# Fitting a minibinder to a strand edge and its neighboring helices

The edge of a protein strand offers backbone groups that need hydrogen bonds, while the helices beside it can present both greasy patches and charged side chains. A binder must suit all of this chemistry at once. That is the problem posed by this site on 3-deoxy-D-manno-octulosonate 8-phosphate phosphatase from Salibacter.

Target sequence: MSEHYLKKLPQITTLVFDVDGVLTDGSVTLMPDGEMIRTLNTKDGFAMKQAAKAGLRMIAITRGSSQIVKDSLLRLGFEDVALNIIDKLDKYDEYRHIYDLQEDEVLYMGDDLPDLEVMREVGLPTCPKDAVKEVRDECVYISPFDGGRGCVRDVIEKVMRAKELWS

Starting minibinder, 71 residues: QDEDEDRYQMKFYENSGTLVITDTKGGLRFLIELGNMSPKEIDEDFEAVVLAMGISEENRERLRRELRRYQ

A model of the two together, with the target as the first chain:
């Protein structure tokens, strides 16, 4: 993508993330006792903590059902985490009204077809490098990092640097 | 139990240079890729894990002692 997205960064006050394929690589590790483990990257964790301290709003919208992931993101400073969401646009529209979100102030990061409708409604649609083609084609910015490999840190750091909040 | 010293485990994978902290009770882990990280960056990433997992001060102290082996 062109450098045009750089002009959009200073206006961002809300970042909305998918979980699987964005905060994770989309995989789940199955343990012998049947336990399922999702793996997050600490670089993303650090960045989300810093964004919350700087007053940026973070929201997660996921089809997944993991309460432990929700609890962890809330501890890191997420404003809201919506689990078990099939219609992501419907949920995003709810948040738009609750938080009075302005299109040009929202960054969305998604990786797959369920994300497309929301991405068309935000000022800065983004995705990880390994997002599906249809998502990549809709993005203003494609991260050079894969899902679960720092793509969330990448966009948080860019937003925060543009606002002179990254330390 | 939340304060159980066995709940949070740290394991180093020498072949990949990856340190993994696992919450054995809740199905979540964090991956730390140590390769190009300064000791300060490792400490900062560790503190984000402590926050995210709600790790008690006692377990935090134990895990921090283990972490220093990699710094």
């Amino acid at each position: 993508m062109s450098e045009h997205y750089l002009k959009k960064l200073p206006q961002i006050t809300t970042l909305v993330f998918d979980v699987d394929g964005v905060l994770t690589d989309g995989s789940v590790t199955l343990m012998p006792d049947g336990e399922m483990i999702r793996t997050l990257n600490t670089k993303d964790g650090f960045a989300m903590k810093q964004a919350a301290k700087a007053g940026l709003r973070m929201i997660a919208i996921t089809r997944g059902s993991s309460q432990i992931v929700k609890d962890s993101l809330l501890r890191l400073g997420f404003e809201d985490v919506a689990l078990n969401i099939i219609d992501k646009l419907d949920k995003y529209d709810e948040y738009r009204h609750i938080y009075d979100l302005q299109e040009d102030e929202v960054l969305y990061m998604g990786d797959d077809l369920p994300d497309l409708e929301v991405m068309r409604e935000v000022g800065l649609p983004t995705c990880p490098k390994d997002a599906v083609k249809e998502v990549r084609d809709e993005c203003v910015y494609i991260s050079p990092f894969d899902g679960g490999r720092g793509c969330v840190r990448d966009v948080i750091e860019k937003v925060m640097r543009a606002k002179e909040l990254w330390s | 139990q939340d304060e159980d010293e066995d709940r949070y485990q740290m394991k180093f994978y020498e072949n990949s240079g990856t340190l993994v902290i696992t919450d054995t009770k809740g199905g979540l882990r964090f991956l730390i890729e140590l390769g190009n990280m300064s000791p300060k960056e490792i400490d900062e990433d560790f503190e984000a894990v402590v926050l995210a997992m709600g790790i008690s001060e006692e377990n935090r102290e134990r895990l921090r002692r283990e972490l220093r082996r990699y710094q």

Every structure and outcome here is a computer prediction, and none has been checked by experiment.

In the starting model, the binder's third strand pairs with the target strand running from Glu35 to Asn41. The binder's first helix lies against the target's helical residues, including Thr42, Phe46 and Leu76. Each mutant is made from, and compared with, the baseline, meaning the best design so far.

## The paired strand and the adjoining helix

What happens when the binder takes three mutations: leucine 31 to threonine, methionine 37 to tryptophan and leucine 51 to aspartate? Leu31 rests on target Thr39 and forms backbone hydrogen bonds with Leu40 and Thr42. Met37, in a loop, has no lasting contact, and Leu51 lies against target Lys49, Arg75 and Leu76.

Prediction: The combination is expected to hurt badly. The model finds no reliable placement for the binder, and the harm cannot be assigned to any one mutation.

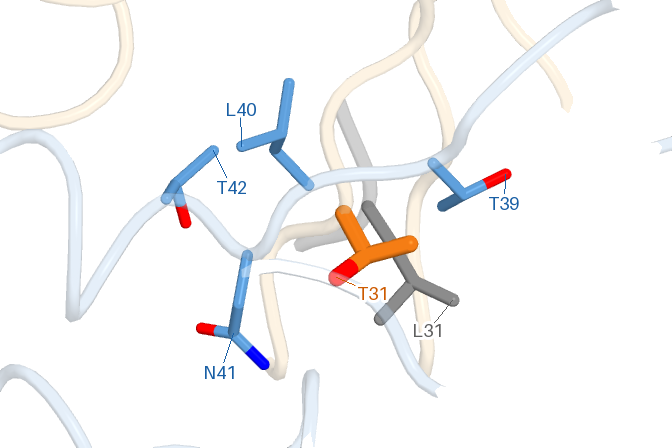
Leucine 31 to threonine near target Thr39, Leu40 and Thr42, with the old side chain gray, the new one orange and target residues blue. Dashes in these pictures mark polar contacts in a single prediction; only those that persist from model to model count as bonds in the text.

How does the binder fare with aspartate 45 to arginine? Asp45, on its helix, touches target Thr42 and hydrogen bonds to it.

Prediction: This is expected to hurt, and the binder's position becomes uncertain. Arginine may be too long to keep that bond, and it brings positive charge near target Lys43.

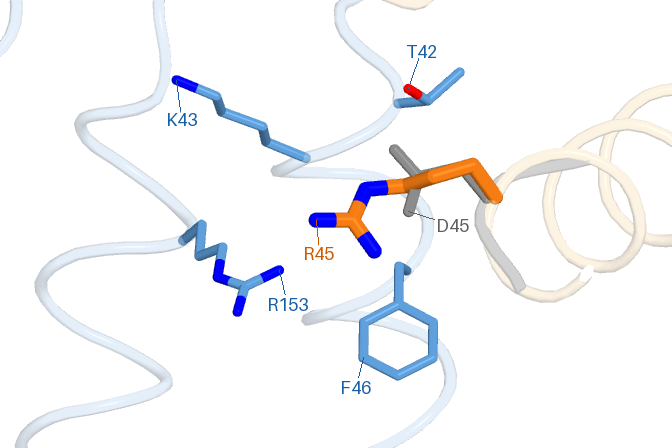
Aspartate 45 to arginine beside target Thr42, Lys43 and Phe46.

What does arginine 29 to tyrosine do on the binder's strand? Arg29 hydrogen bonds to target Thr29 and Thr39, lies across Ile37 and Thr39, and pairs its backbone with Arg38 and Leu40.

Prediction: The mutation is expected to hurt severely, leaving no dependable model of the complex. A rigid ring probably cannot follow the surface and reach the threonines as a flexible polar chain can.

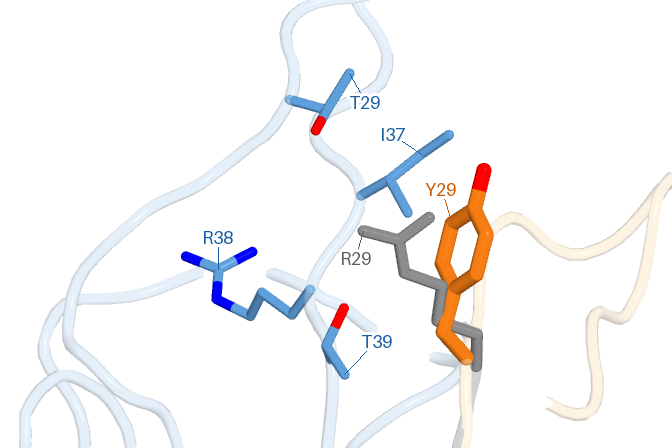
Arginine 29 to tyrosine near target Thr29, Ile37 and Thr39.

And glutamate 47 to leucine, on the binder's helix? Glu47 only grazes target Lys49.

Prediction: Leucine is expected to hurt a great deal, and no clear binding arrangement emerges. So faint a contact does not explain the result.

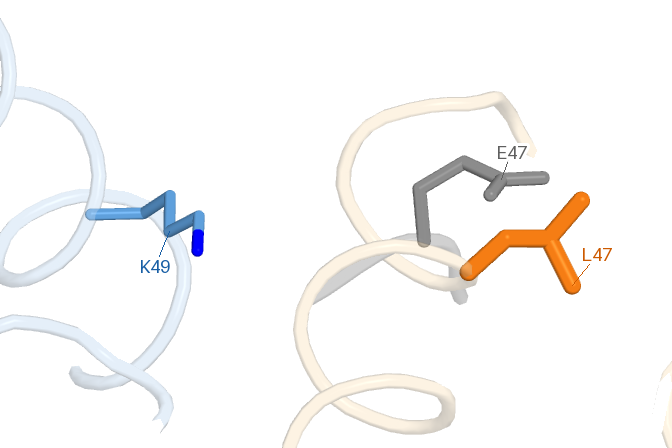
Glutamate 47 to leucine beside target Lys49.

What follows from leucine 28 to glutamate? The binder's Leu28 nestles against target Leu40 and Ile68.

Prediction: It is expected to hurt sharply, and the binder no longer docks convincingly. The likely cost is placing a charge against hydrocarbon side chains that cannot replace its surrounding water.

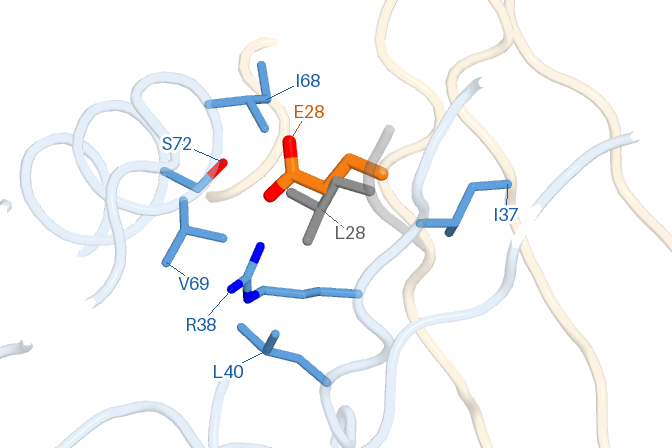
Leucine 28 to glutamate, overlaid on the earlier design's pose, near target Leu40 and Ile68.

## The helix against target Thr42, Phe46 and Leu76

What is the effect of aspartate 45 to valine, at the binder residue that touches and hydrogen bonds to target Thr42?

Prediction: This mutant is expected to hurt greatly, with no trustworthy placement. Valine's side chain cannot form hydrogen bonds, which suggests that the polar link to Thr42 matters.

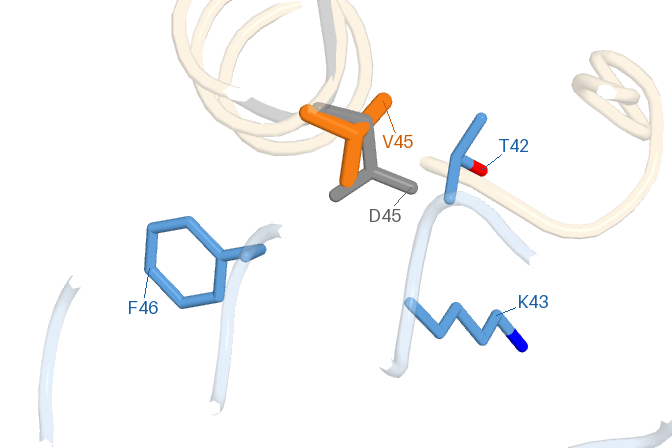
Aspartate 45 to valine near target Thr42, Lys43 and Phe46.

How does alanine 48 to valine play out? The binder's Ala48 sits against target Phe46.

Prediction: Valine is expected to help greatly, and this mutant becomes the baseline. Val48 touches target Gly45 as well as Phe46, and binder Glu33 gains a hydrogen bond to target Asn41. The extra methyl groups probably fill space left open above the glycine, which has no side chain.

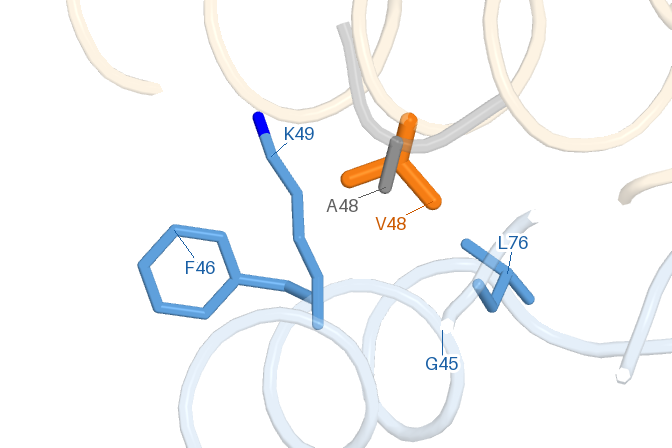
Alanine 48 to valine among target Gly45, Phe46, Lys49 and Leu76.

What about alanine 52 to glycine? The binder's Ala52 touches target Leu76, and its backbone hydrogen bonds to Ser72 and Arg75.

Prediction: The mutation is expected to help and is carried forward. Gly52 keeps the backbone bonds but leaves Leu76. Binder Phe30 now reaches that leucine, and Val48 meets target Thr42, so removing the methyl group may let the surfaces settle closer.

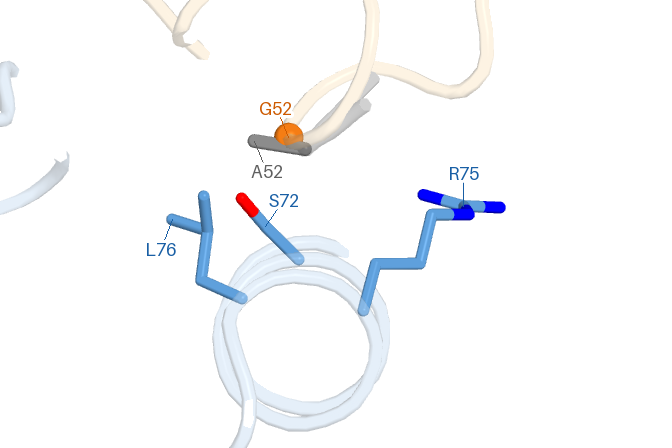
Alanine 52 to glycine beside target Ser72, Arg75 and Leu76.

What comes of aspartate 45 to histidine? In this baseline, binder Asp45 still touches target Thr42 and hydrogen bonds to it.

Prediction: Histidine is expected to help, so it joins the baseline. His45 keeps both interactions and also leans on target Lys43, while binder Glu44 gains contact with target Phe46. The ring seems to add surface while preserving a bond that valine cannot make and arginine may overshoot.

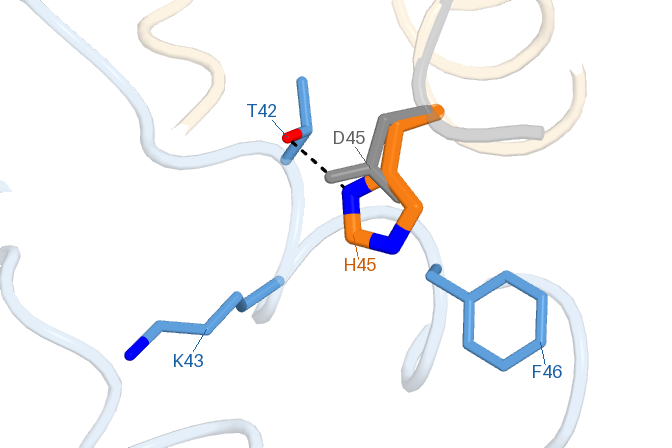
Aspartate 45 to histidine near target Thr42, Lys43 and Phe46.

## Across the strand and helix contacts

How does the binder respond to arginine 29 to histidine, glutamate 33 to tyrosine and leucine 51 to phenylalanine together? Arg29 pairs with the target strand, touches Thr29, Ile37 and Thr39, and hydrogen bonds to Thr29. Glu33 hydrogen bonds to target Asn41 and forms a salt bridge with Lys43. Leu51 lies on target Lys49, Arg75 and Leu76.

Prediction: The trio is expected to hurt heavily, and the complex cannot be modelled with confidence. Added ring bulk or the loss of Glu33's charge could contribute, but this mutant cannot separate them.

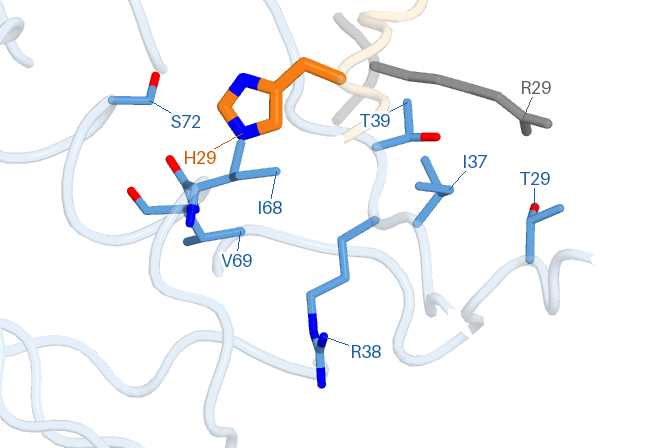
Arginine 29 to histidine near target Thr29, Ile37 and Thr39.

What does valine 48 to alanine do at this stage? The binder's Val48 covers target Thr42, Gly45 and Phe46.

Prediction: Going back to alanine is expected to hurt. Of those neighbors, Ala48 touches only Gly45, and a new contact between binder Leu31 and target Thr39 does not compensate. This supports the idea that valine fills a gap.

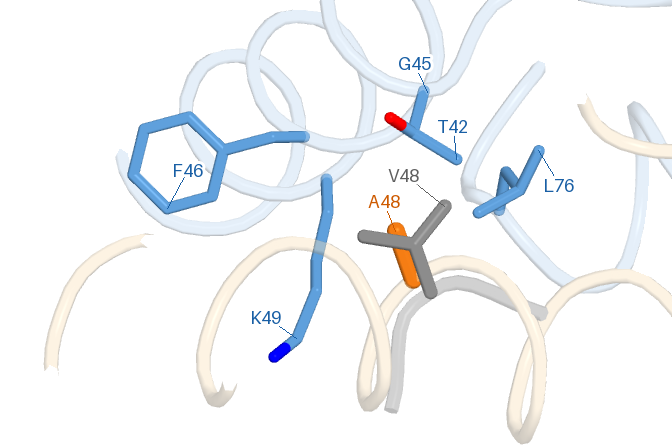
Valine 48 to alanine among target Thr42, Gly45 and Phe46.

## Along the binder's strand and the loop before it

What happens with leucine 31 to valine? In the baseline, binder Leu31 engages target Leu40 and Thr42 through backbone hydrogen bonds.

Prediction: Little difference is expected, and the baseline stays. Val31 retains those bonds and touches target Thr39. The backbone appears to do most of the work here, and either side chain suits it.

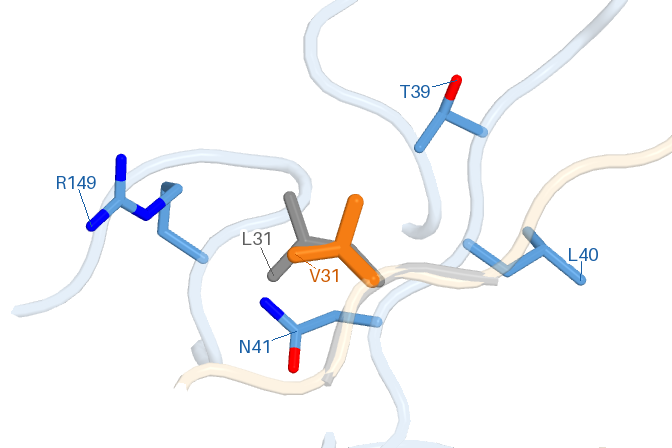
Leucine 31 to valine near target Thr39, Leu40 and Asn41.

How does glycine 27 to asparagine turn out? Gly27, in the binder's loop, shares a backbone hydrogen bond with target Arg38.

Prediction: Asparagine is expected to hurt a lot, leaving the binder without a credible position. A side chain may crowd the approach to the target strand, or the loop may need a shape that glycine adopts more easily.

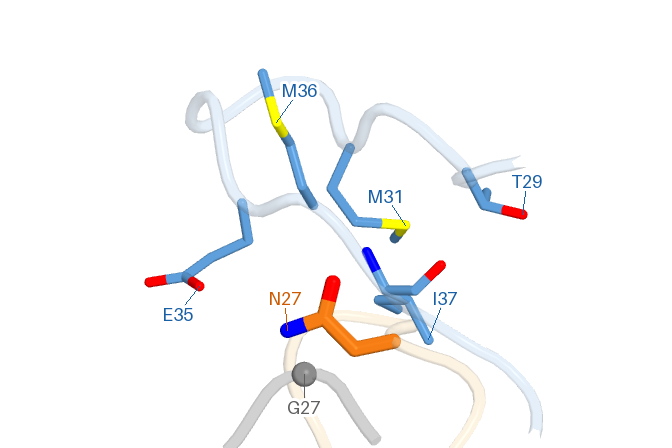
Glycine 27 to asparagine, overlaid on the earlier design's pose, near target Glu35, Met36 and Ile37.

What results from glutamate 33 to alanine? The binder's Glu33 has a hydrogen bond to target Asn41 and a salt bridge to Lys43.

Prediction: This one is expected to hurt. Ala33 merely brushes Lys43, and the loss of both polar interactions is the likely cause.

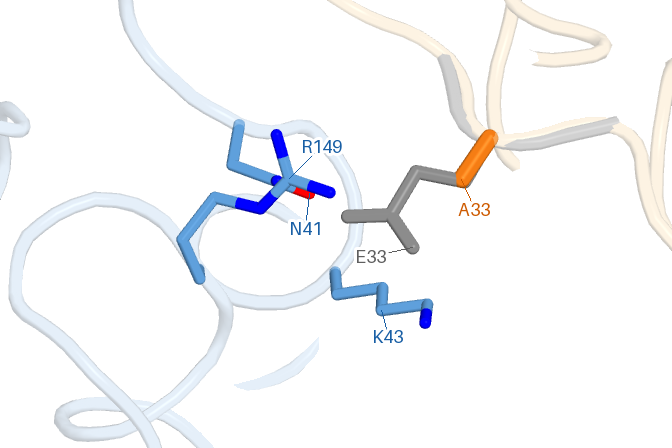
Glutamate 33 to alanine near target Asn41, Lys43 and Arg149.

And arginine 29 to lysine? Besides pairing its backbone with the target strand, binder Arg29 touches target Thr29, Ile37 and Thr39 and hydrogen bonds to Thr29.

Prediction: The swap is expected to hurt. Lys29 keeps the pairing and the contacts with Ile37 and Thr39 but loses Thr29, while binder Leu31 picks up target Thr39. Positive charge alone seems insufficient, and a side-chain hydrogen bond to a nearby threonine may matter more.

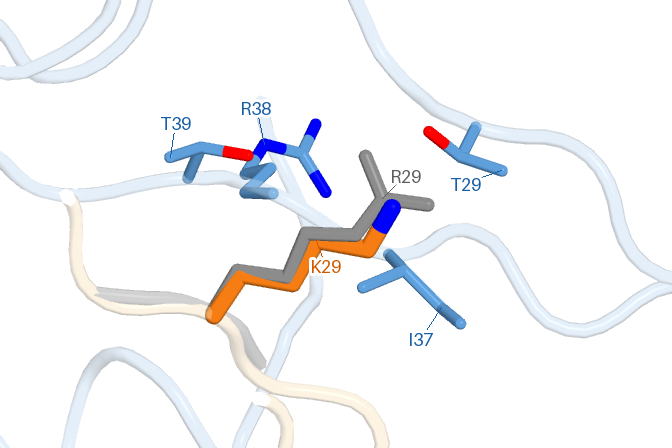
Arginine 29 to lysine near target Thr29, Ile37 and Thr39.

What does leucine 28 to tyrosine bring, where the binder's leucine rests on target Leu40 and Ile68?

Prediction: Tyrosine is expected to hurt, even though it keeps those contacts, reaches target Val69 and hydrogen bonds to Ser72. Binder Leu31 gains target Thr39, but binder Glu44 loses target Phe46. The larger ring may shift the binder, though the contacts alone do not settle the cause.

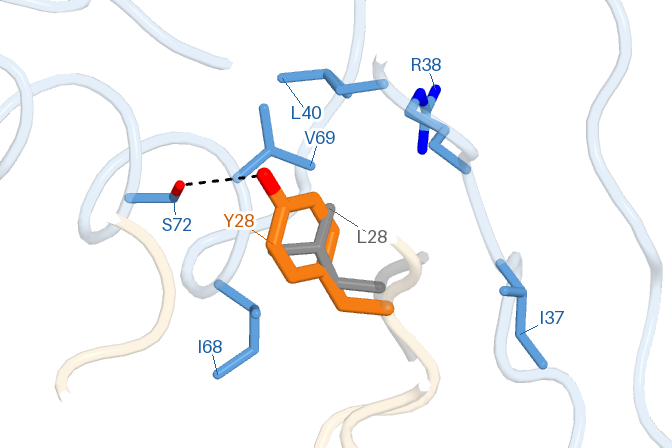
Leucine 28 to tyrosine among target Leu40, Ile68, Val69 and Ser72.

## The loop, strand and helix

What is the joint effect of glycine 26 to asparagine, arginine 29 to glutamine and valine 49 to alanine in the binder? Gly26 hardly reaches target Ile68, and Val49 only skims target Thr42. Arg29 pairs with the target strand, lies on Thr29, Ile37 and Thr39, and hydrogen bonds to Thr29.

Prediction: Together they are expected to help, and all three enter the baseline. Asn26 settles against target Ile68, while Ala49 remains marginal. Gln29 gives up target Thr29 but hydrogen bonds to Thr39, keeping its other contacts. Binder Leu31 gains target Thr39, and binder Glu44 loses target Phe46. The new loop contact and hydrogen bond are plausible contributors, but no mutation can be credited individually.

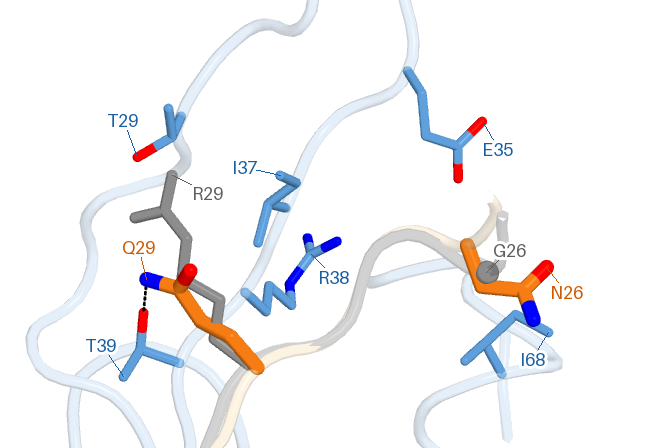
Arginine 29 to glutamine and glycine 26 to asparagine near target Thr29, Ile37, Thr39 and Ile68.

How does leucine 51 to glutamate compare? The binder's Leu51 lies against target Lys49, Arg75 and Leu76.

Prediction: It is expected to leave matters about the same, so leucine stays. Glu51 touches Lys49 and forms a salt bridge with it, but lets go of Arg75 and Leu76. The charge pairing may roughly offset the lost packing.

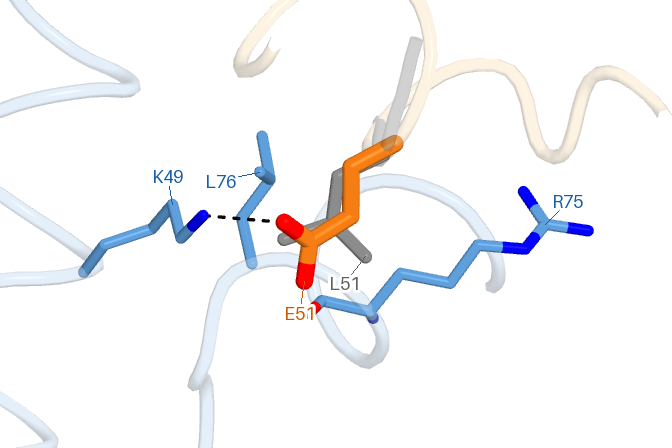
Leucine 51 to glutamate beside target Lys49, Arg75 and Leu76.

## What this target wants from a binder

The best design carries Asn26, Gln29, His45, Val48, Ala49 and Gly52. It is predicted to be far better than the start, with a confidently modelled interface.

Final sequence: QDEDEDRYQMKFYENSGTLVITDTKNGLQFLIELGNMSPKEIDEHFEVAVLGMGISEENRERLRRELRRYQ

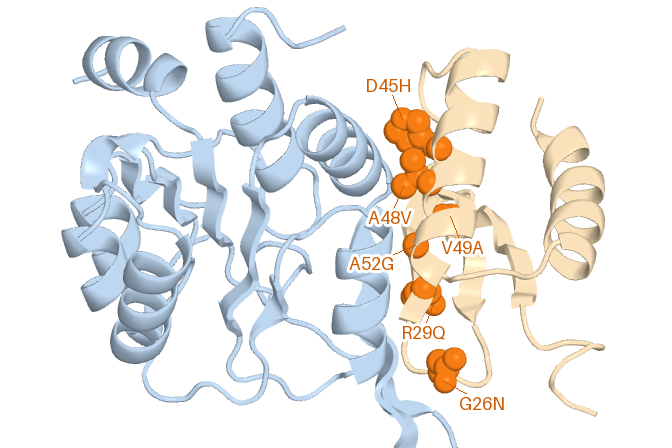
The final complex, with the target pale blue, the binder pale orange and side chains that differ from the start as orange spheres.

The predictions favor a binder whose residues 27 to 31 form backbone hydrogen bonds with target Arg38, Leu40 and Thr42. Along this stretch they prefer glycine at 27, leucine at 28 against target Leu40 and Ile68, and a flexible hydrogen-bonding side chain at 29, such as arginine or glutamine. Leucine and valine serve equally at 31, and glutamate at 33 suits target Asn41 and Lys43.

On the binder's helix, they favor histidine at 45 for its bond to target Thr42, valine at 48 over target Gly45 and Phe46, and glycine at 52 beside target Ser72 and Arg75. Position 51 accepts either leucine's packing or glutamate's salt bridge.

The predictions weigh against asparagine at 27, glutamate or tyrosine at 28, tyrosine or lysine at 29, alanine at 33 or 48, arginine or valine at 45, and leucine at 47. Overall, they favor side chains sized to fit closely while preserving the strand pairing and the polar links around it.